User: The target is YhbY, a ribosome assembly RNA-binding protein from Syntrophobacteraceae, and the binder is a 116-residue nanobody.

Target sequence, possibly a single domain: MREARNGRSKGPWWQEGVDLSTLAWEPRPSGELTGKQRGYLKSLAHTLDPVVHIGQEGVTAAVVSEIRKQLLHHELIKVKWLGLSGEDGPKKAQARDLARTVGAHFVQLVGHMVVLYRAPDAGALEEGRAPKIPLPSAS

Starting nanobody: EVQLVESGGGQVETGGSLRLSCQASGSTISLFTFAWFRQRPGKEREFVATIAQDGDTTTYGSSVKGRFTISRDNAKSTVYLQMNSLKPEDTAVYYCYAFLNYDKSWGQGTQVTVSS

Co-folded model of the target and the binder:
Amino acid sequence: MREARNGRSKGPWWQEGVDLSTLAWEPRPSGELTGKQRGYLKSLAHTLDPVVHIGQEGVTAAVVSEIRKQLLHHELIKVKWLGLSGEDGPKKAQARDLARTVGAHFVQLVGHMVVLYRAPDAGALEEGRAPKIPLPSAS
Amino acid sequence: EVQLVESGGGQVETGGSLRLSCQASGSTISLFTFAWFRQRPGKEREFVATIAQDGDTTTYGSSVKGRFTISRDNAKSTVYLQMNSLKPEDTAVYYCYAFLNYDKSWGQGTQVTVSS
Repeated sequence: MREARNGRSKGPWWQEGVDLSTLAWEPRPSGELTGKQRGYLKSLAHTLDPVVHIGQEGVTAAVVSEIRKQLLHHELIKVKWLGLSGEDGPKKAQARDLARTVGAHFVQLVGHMVVLYRAPDAGALEEGRAPKIPLPSAS
Repeated sequence: EVQLVESGGGQVETGGSLRLSCQASGSTISLFTFAWFRQRPGKEREFVATIAQDGDTTTYGSSVKGRFTISRDNAKSTVYLQMNSLKPEDTAVYYCYAFLNYDKSWGQGTQVTVSS
């Protein structure tokens, strides 16, 4: 079983020597998605095919980089995580850890599919680019 | 690839009603999720309503709930927004939005003006 070296729900998905600080990416946006916003994103996610697959090697620097690139392009993405196994609670914790790692909001976990969302960075919005996935207002 | 064209905008008195249409073309719309957004003067674009593929799962913005109804007619490739009990603060450009997989489309917008 996972020992204390992996901490709670961290799991062995970090590879030795991975340094995320070398990836130019802002931390996860502050604030929680509201229930209305999350419901809206779930309704859109129903039609998504996965654009990133996490295989046997788990969450590598390459996987993180690709997820971040896809979030930049689409804002809302689906990731297929074949190695995600176990009971629903531990699976959801791992999916939330993935979202934190890649700087995204966790939207949903269905089977092996993780749905992630990240709004455009403030710089992109200041340049006048509209969000690709506009959200309902917070209530 | 889907193209969206809104229609049915115009000027209406407070308390009145208006029905917006969003005609989709270029793809079968039955697989798409649709939404209406609006942009009020000096405000950011805001969510109004969404309708899922099943035609039954809908969500509304709090300022329009109970007054607006989104619906879809897949045979006519059209999405509707029935707007009742209109108020001056409903004055905005209304945009149709379609989403399927990673394809996203906006309409050009239609102006709704509610006079006192």

Where is the site?

Expert: It spans the target's helical stretch from Lys36 to Thr47, the following loop, the region from His74 to Lys78, and the C-terminal tail. Numbering is sequential along each chain, with no antibody scheme. All structures and outcomes here are computed, so a prediction, not an assay, decides each comparison.

User: The starting design has no reliable pose to read contacts from. Before I order Gln53Asp and Thr57Ile in CDR2 with Lys104His in CDR3, are they predicted to hurt binding?

Expert: No, they are predicted to help, and this candidate becomes the best design so far. Asp53 hydrogen-bonds to the target's His46, His104 rests against its Lys132, and Ile57 finds no steady partner. Removing a positive charge beside Lys132 may help, but the three substitutions share the credit.

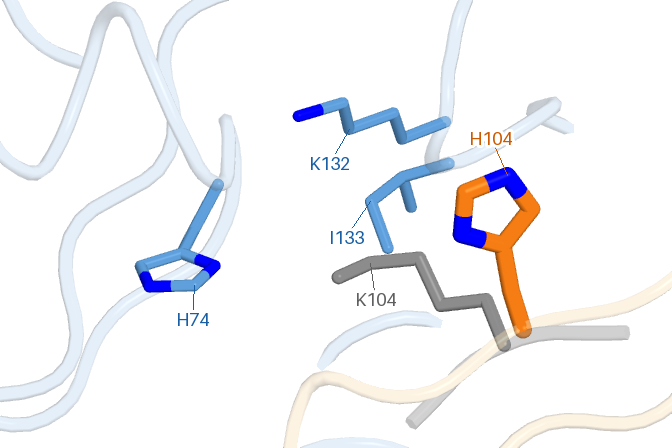
Lys104His near the target's His74, Lys132 and Ile133, with the old side chain gray, the new one orange and target residues blue. Each close-up shows one of several predicted models, with close polar atoms joined by dashes; a bond that most other predictions lack is treated as absent in the text.

User: In CDR3, Tyr102 packs against the target's Leu48, Val51, His74 and Ile77 and hydrogen-bonds to the backbone of Asp49 and Lys78. Would Tyr102Gly outcompete the best design so far?

Expert: No, it is predicted to lose badly, with no reliable pose. Glycine presumably leaves the space among those residues empty.

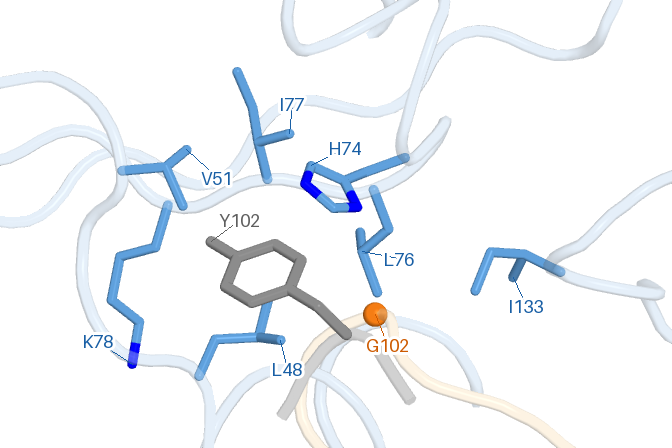
Tyr102Gly overlaid on the earlier pose, near the target's Leu48, Val51, His74 and Ile77.

User: Also in CDR3, Tyr97 touches the target's Pro134 and bonds to Lys132's backbone, while Leu100 meets Thr47. Would Tyr97Leu, Leu100Asn and Tyr102Phe together loosen the grip?

Expert: Yes, the predicted grip loosens greatly and the pose becomes uncertain. Both tyrosine hydroxyls disappear, which may cost hydrogen bonds, but no single substitution can be blamed.

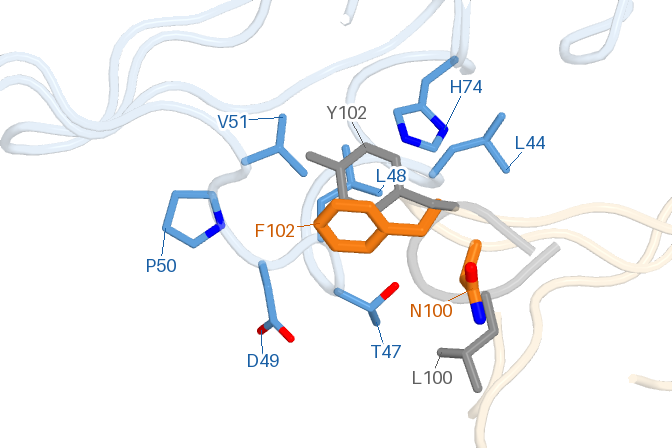
Tyr102Phe and Leu100Asn overlaid on the earlier pose, near the target's Thr47, Leu48 and His74.

User: Is binding impaired by Tyr102Asn alone, at that same packed position?

Expert: Yes, severely in the prediction, with no dependable placement. Asparagine can hydrogen-bond, but probably lacks the ring's reach and packing surface.

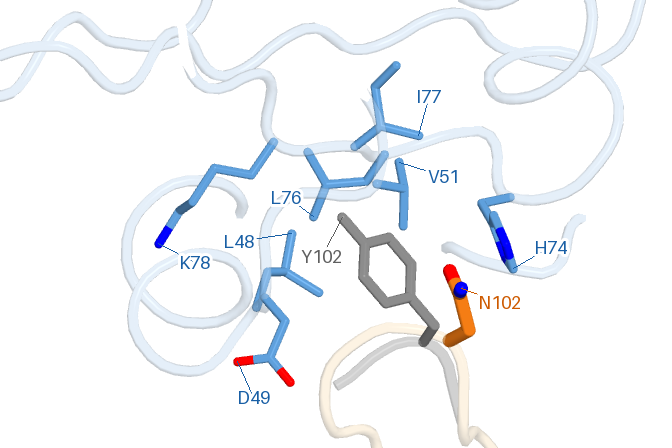
Tyr102Asn overlaid on the earlier pose, near the target's Leu48, Val51 and His74.

User: Thr33 in CDR1 lies against the target's Leu44. Does Thr33Ala retain, exceed or fall short of the best design so far?

Expert: It exceeds it in predicted binding and is carried forward. Ala33 still touches Leu44, and the binder's Phe37, Phe47 and Ala52 gain contacts with the target's Tyr40, Lys36 and Ser43, respectively. A smaller nonpolar side chain may let the helix settle closer.

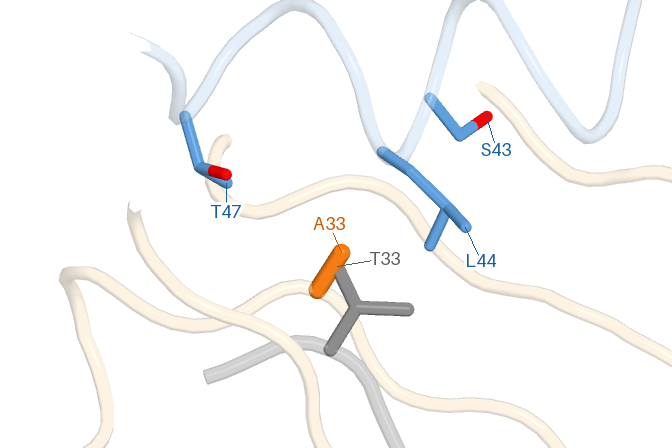
Thr33Ala beside the target's Ser43, Leu44 and Thr47.

User: Now Ala35 in CDR1 grazes the target's Tyr40, Asp53 contacts His46 and Thr47, and Tyr102 packs against Leu48 and His74. Is a candidate with Ala35Val, Asp53Tyr and Tyr102Val going to bind worse?

Expert: Yes, it is predicted to be far worse, without a trustworthy pose. Losing the ring at 102 could suffice, though the other substitutions may contribute.

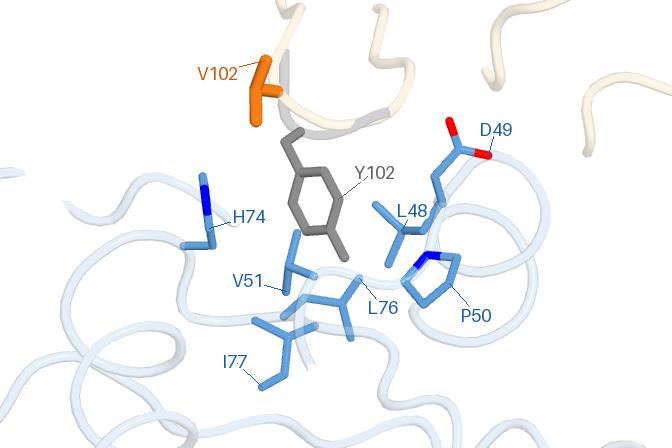
Tyr102Val overlaid on the earlier pose, near the target's Leu48, Val51 and His74.

User: Asn101 in CDR3 hydrogen-bonds to the target's Asp49. Would combining Asn101Gln with Ala35Ile and Tyr102Lys hurt binding?

Expert: Yes, predicted binding suffers heavily, and no clear pose emerges. Glutamine may overshoot Asp49, and lysine puts a charge beside Leu48, but their effects cannot be separated from Ile35's.

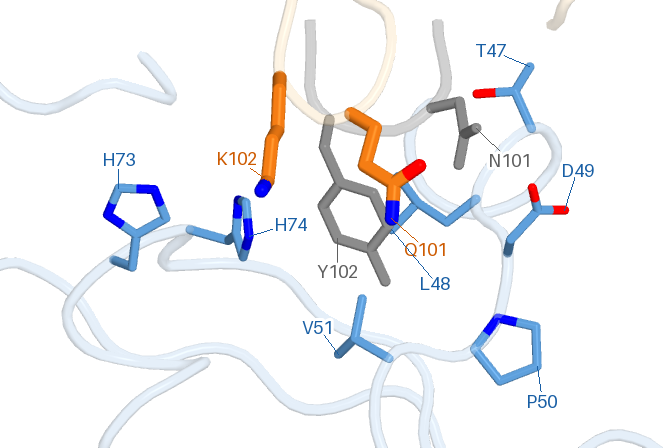
Tyr102Lys and Asn101Gln near the target's Leu48, Asp49 and His74.

User: In CDR2, Thr50 touches the target's Tyr40 and Thr59 its Lys36. Would Thr50Asp, Thr59Tyr and Tyr102His outcompete the best design so far?

Expert: No, the candidate is expected to lose by a wide margin, with its placement unresolved. Histidine is shorter and more polar than tyrosine, and burying aspartate against Tyr40 could also be costly.

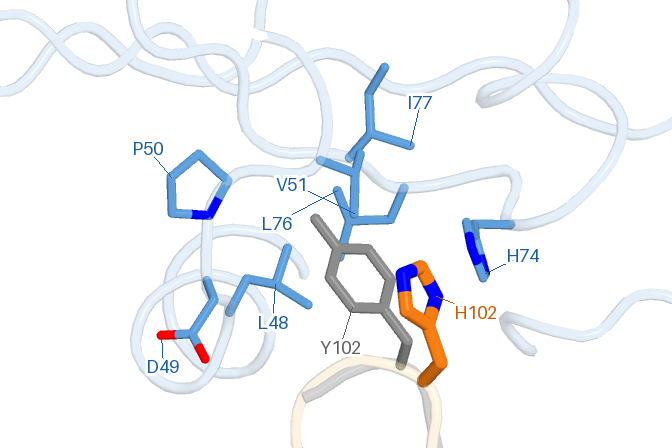
Tyr102His overlaid on the earlier pose, near the target's Leu48, Val51 and His74.

User: His104 rests against the target's Lys132 and hydrogen-bonds to its backbone. Would His104Leu lose grip?

Expert: Yes, its predicted grip loosens. Leucine keeps the packing but loses the hydrogen bond, which suggests that a polar group matters here.

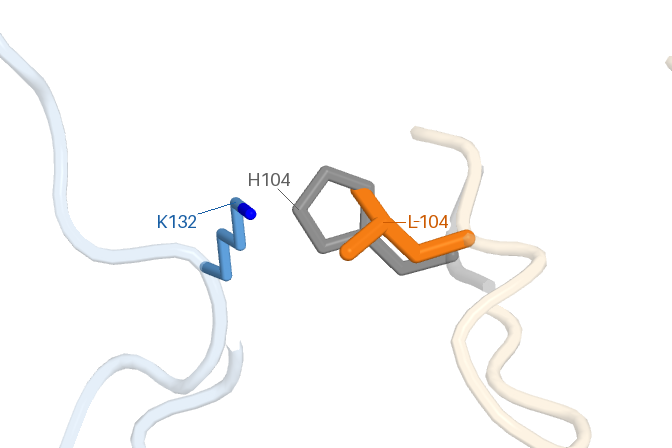
His104Leu beside the target's Lys132.

User: Phe32 in CDR1 has no steady contact with the target. Is binding impaired by Phe32Tyr?

Expert: No, predicted binding is enhanced, making this the best design so far. Tyr32 only brushes the target's Thr47, so the contacts do not explain the gain.

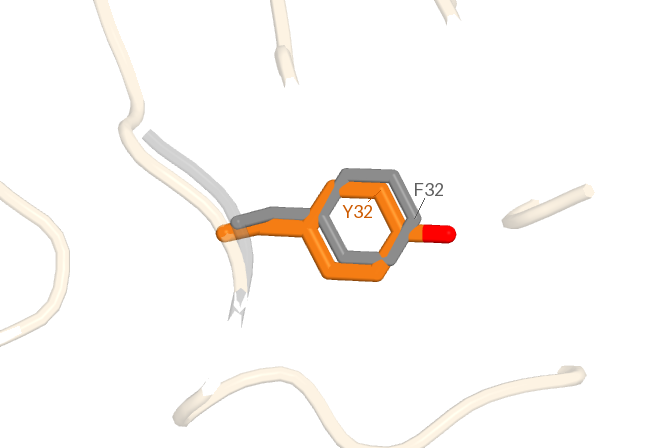
Phe32Tyr, with no target residue close enough to be drawn.

User: Phe99 in CDR3 sits against the target's Leu44, Leu48 and Ile133, while Ala35 and Thr50 face Tyr40. Do Ala35Gly, Thr50Val and Phe99Trp together retain, exceed or fall short of the best design so far?

Expert: They fall far short in predicted binding. Trp99 keeps those partners and bonds to Leu44's backbone, and Val50 touches Tyr40 and Ser43. However, Gly35 has no steady contact, and the binder's Asn101 loses its backbone hydrogen bond to Thr47. The larger ring may displace CDR3, though it is not tested alone.

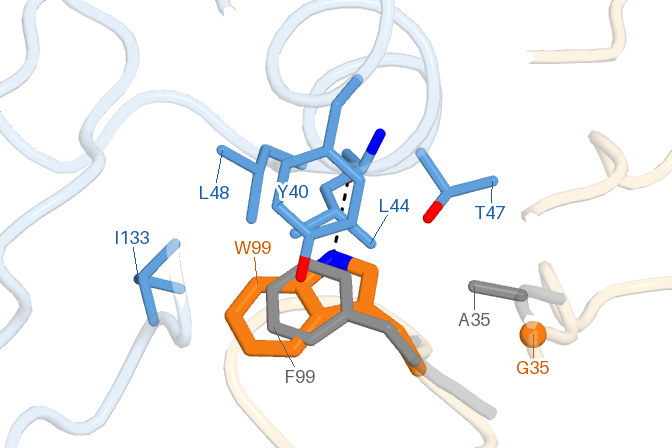
Phe99Trp and Ala35Gly near the target's Tyr40, Leu44, Leu48 and Ile133.

User: Ala52 in CDR2 lies against the target's Ser43. Is Ala52Tyr going to bind worse?

Expert: Yes, much worse by prediction, and the pose is no longer reliable. There is probably too little room against the helix for a large side chain.

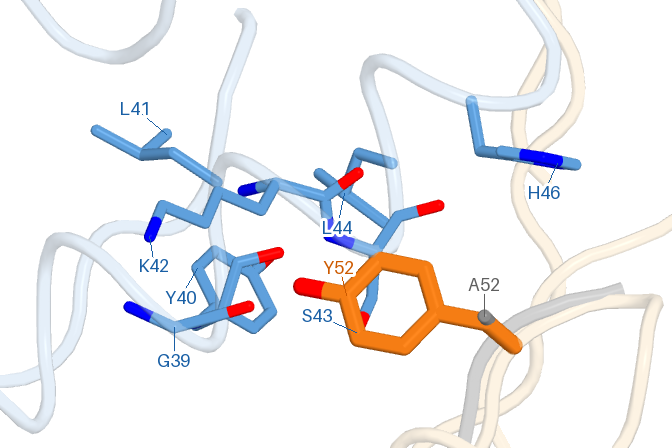
Ala52Tyr overlaid on the earlier pose, near the target's Lys42, Ser43 and His46.

User: Asp53 hydrogen-bonds to the target's His46 and packs against it and Thr47. Would Asp53Asn hurt binding?

Expert: Yes, predicted binding suffers. Asn53 only skims both residues and loses the bond. Elsewhere, the binder's Tyr102 trades a hydrogen bond to Leu76's backbone for one to Asp49's, Tyr97 gains Leu44, and Asn101 gains a backbone-to-backbone bond with Thr47. Since the two side chains are similar in size, the carboxylate likely suits His46 better.

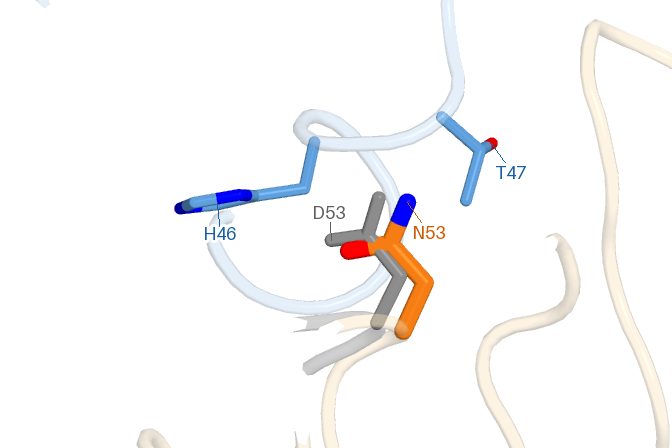
Asp53Asn beside the target's His46 and Thr47.

User: Ala33 meets the target's Leu44, Ala52 meets Ser43, and Leu100 now just grazes Thr47. Would Ala33Asp, Ala52Asp and Leu100Arg outcompete the best design so far?

Expert: No, they are predicted to lose heavily, leaving no convincing pose. Charges replacing two snug alanines are plausibly hard to bury, although Arg100 may also matter.

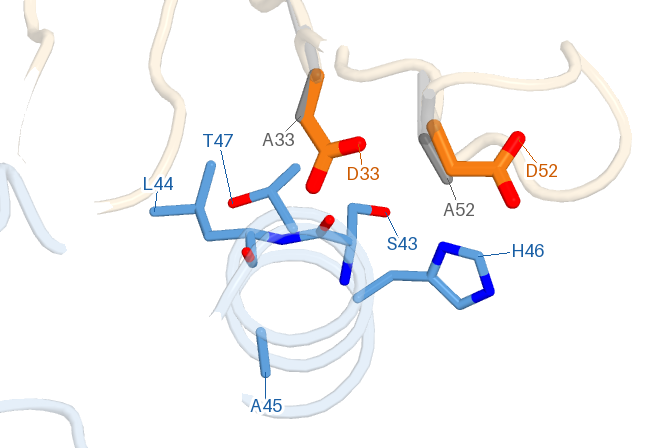
Ala33Asp and Ala52Asp overlaid on the earlier pose, near the target's Ser43, Leu44 and Thr47.

User: Asn101 hydrogen-bonds to the target's Asp49, both side chain and backbone, and makes a backbone bond with Thr47. Would Asn101Gly lose grip?

Expert: Yes, the modelled grip weakens sharply and the placement turns uncertain. Glycine removes the amide and adds flexibility, probably unsettling CDR3.

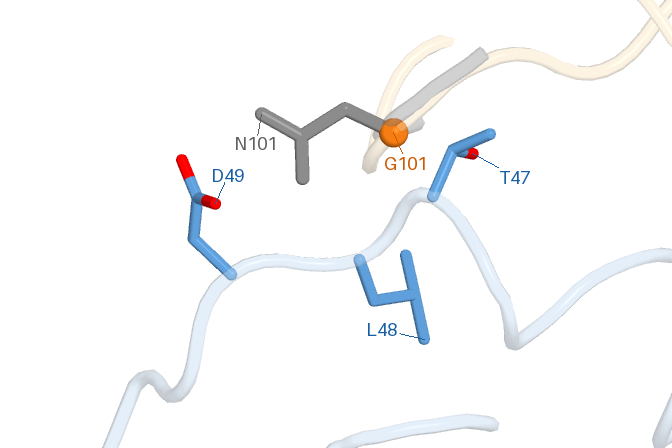
Asn101Gly near the target's Thr47, Leu48 and Asp49.

User: Thr50, Ala52 and Leu100 face the target's Tyr40, Ser43 and Thr47. Is binding impaired by Thr50Val, Ala52Lys and Leu100Gln?

Expert: Yes, it is predicted to be greatly impaired, with no settled pose. Crowding by Lys52 would fit the tyrosine result there, but the other substitutions remain suspects.

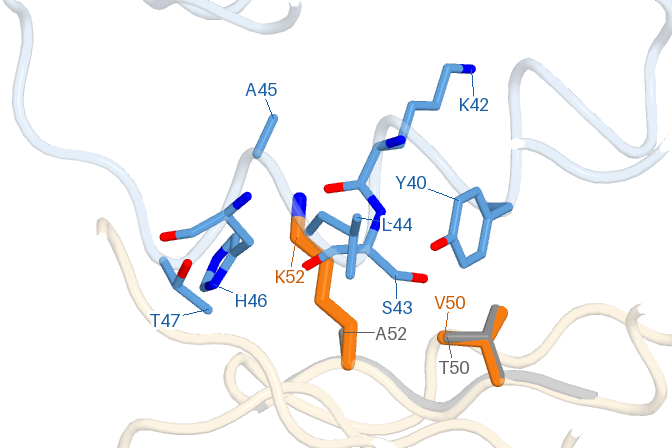
Thr50Val and Ala52Lys overlaid on the earlier pose, near the target's Tyr40, Ser43 and Leu44.

User: Which design is best overall, and what does this target want?

Expert: It carries Phe32Tyr, Thr33Ala, Gln53Asp, Thr57Ile and Lys104His. Its modelled interface is confident, and its predicted binding is far better than the start's.

Final sequence: EVQLVESGGGQVETGGSLRLSCQASGSTISLYAFAWFRQRPGKEREFVATIADDGDITTYGSSVKGRFTISRDNAKSTVYLQMNSLKPEDTAVYYCYAFLNYDHSWGQGTQVTVSS

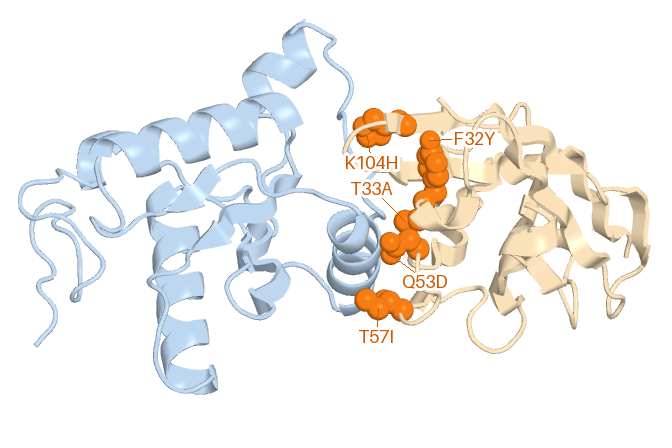
The final complex, with the target pale blue, the binder pale orange and side chains that differ from the start as orange spheres.

The predictions favor a CDR3 with Tyr102 against the target's Leu48 and His74, Asn101 bonding to Asp49, and His104 reaching Lys132's backbone. Along the target's helix, they favor small residues at binder positions 33 and 52, and Asp53 for His46. Tyr32 is preferred for unclear reasons.

The binder's Phe99 covers Leu44, Leu48 and Ile133, while Tyr97 and the framework's Phe37, Phe47 and Trp106 supply aromatic packing around Tyr40, Pro134 and Pro136, though none is tested alone.

The predictions disfavor replacing Tyr102 or Asn101, adding bulk at 52, and giving up the hydrogen bonds at 53 and 104. Charges at 33, 50 and 52 also look unfavorable, but that evidence comes only from combined substitutions.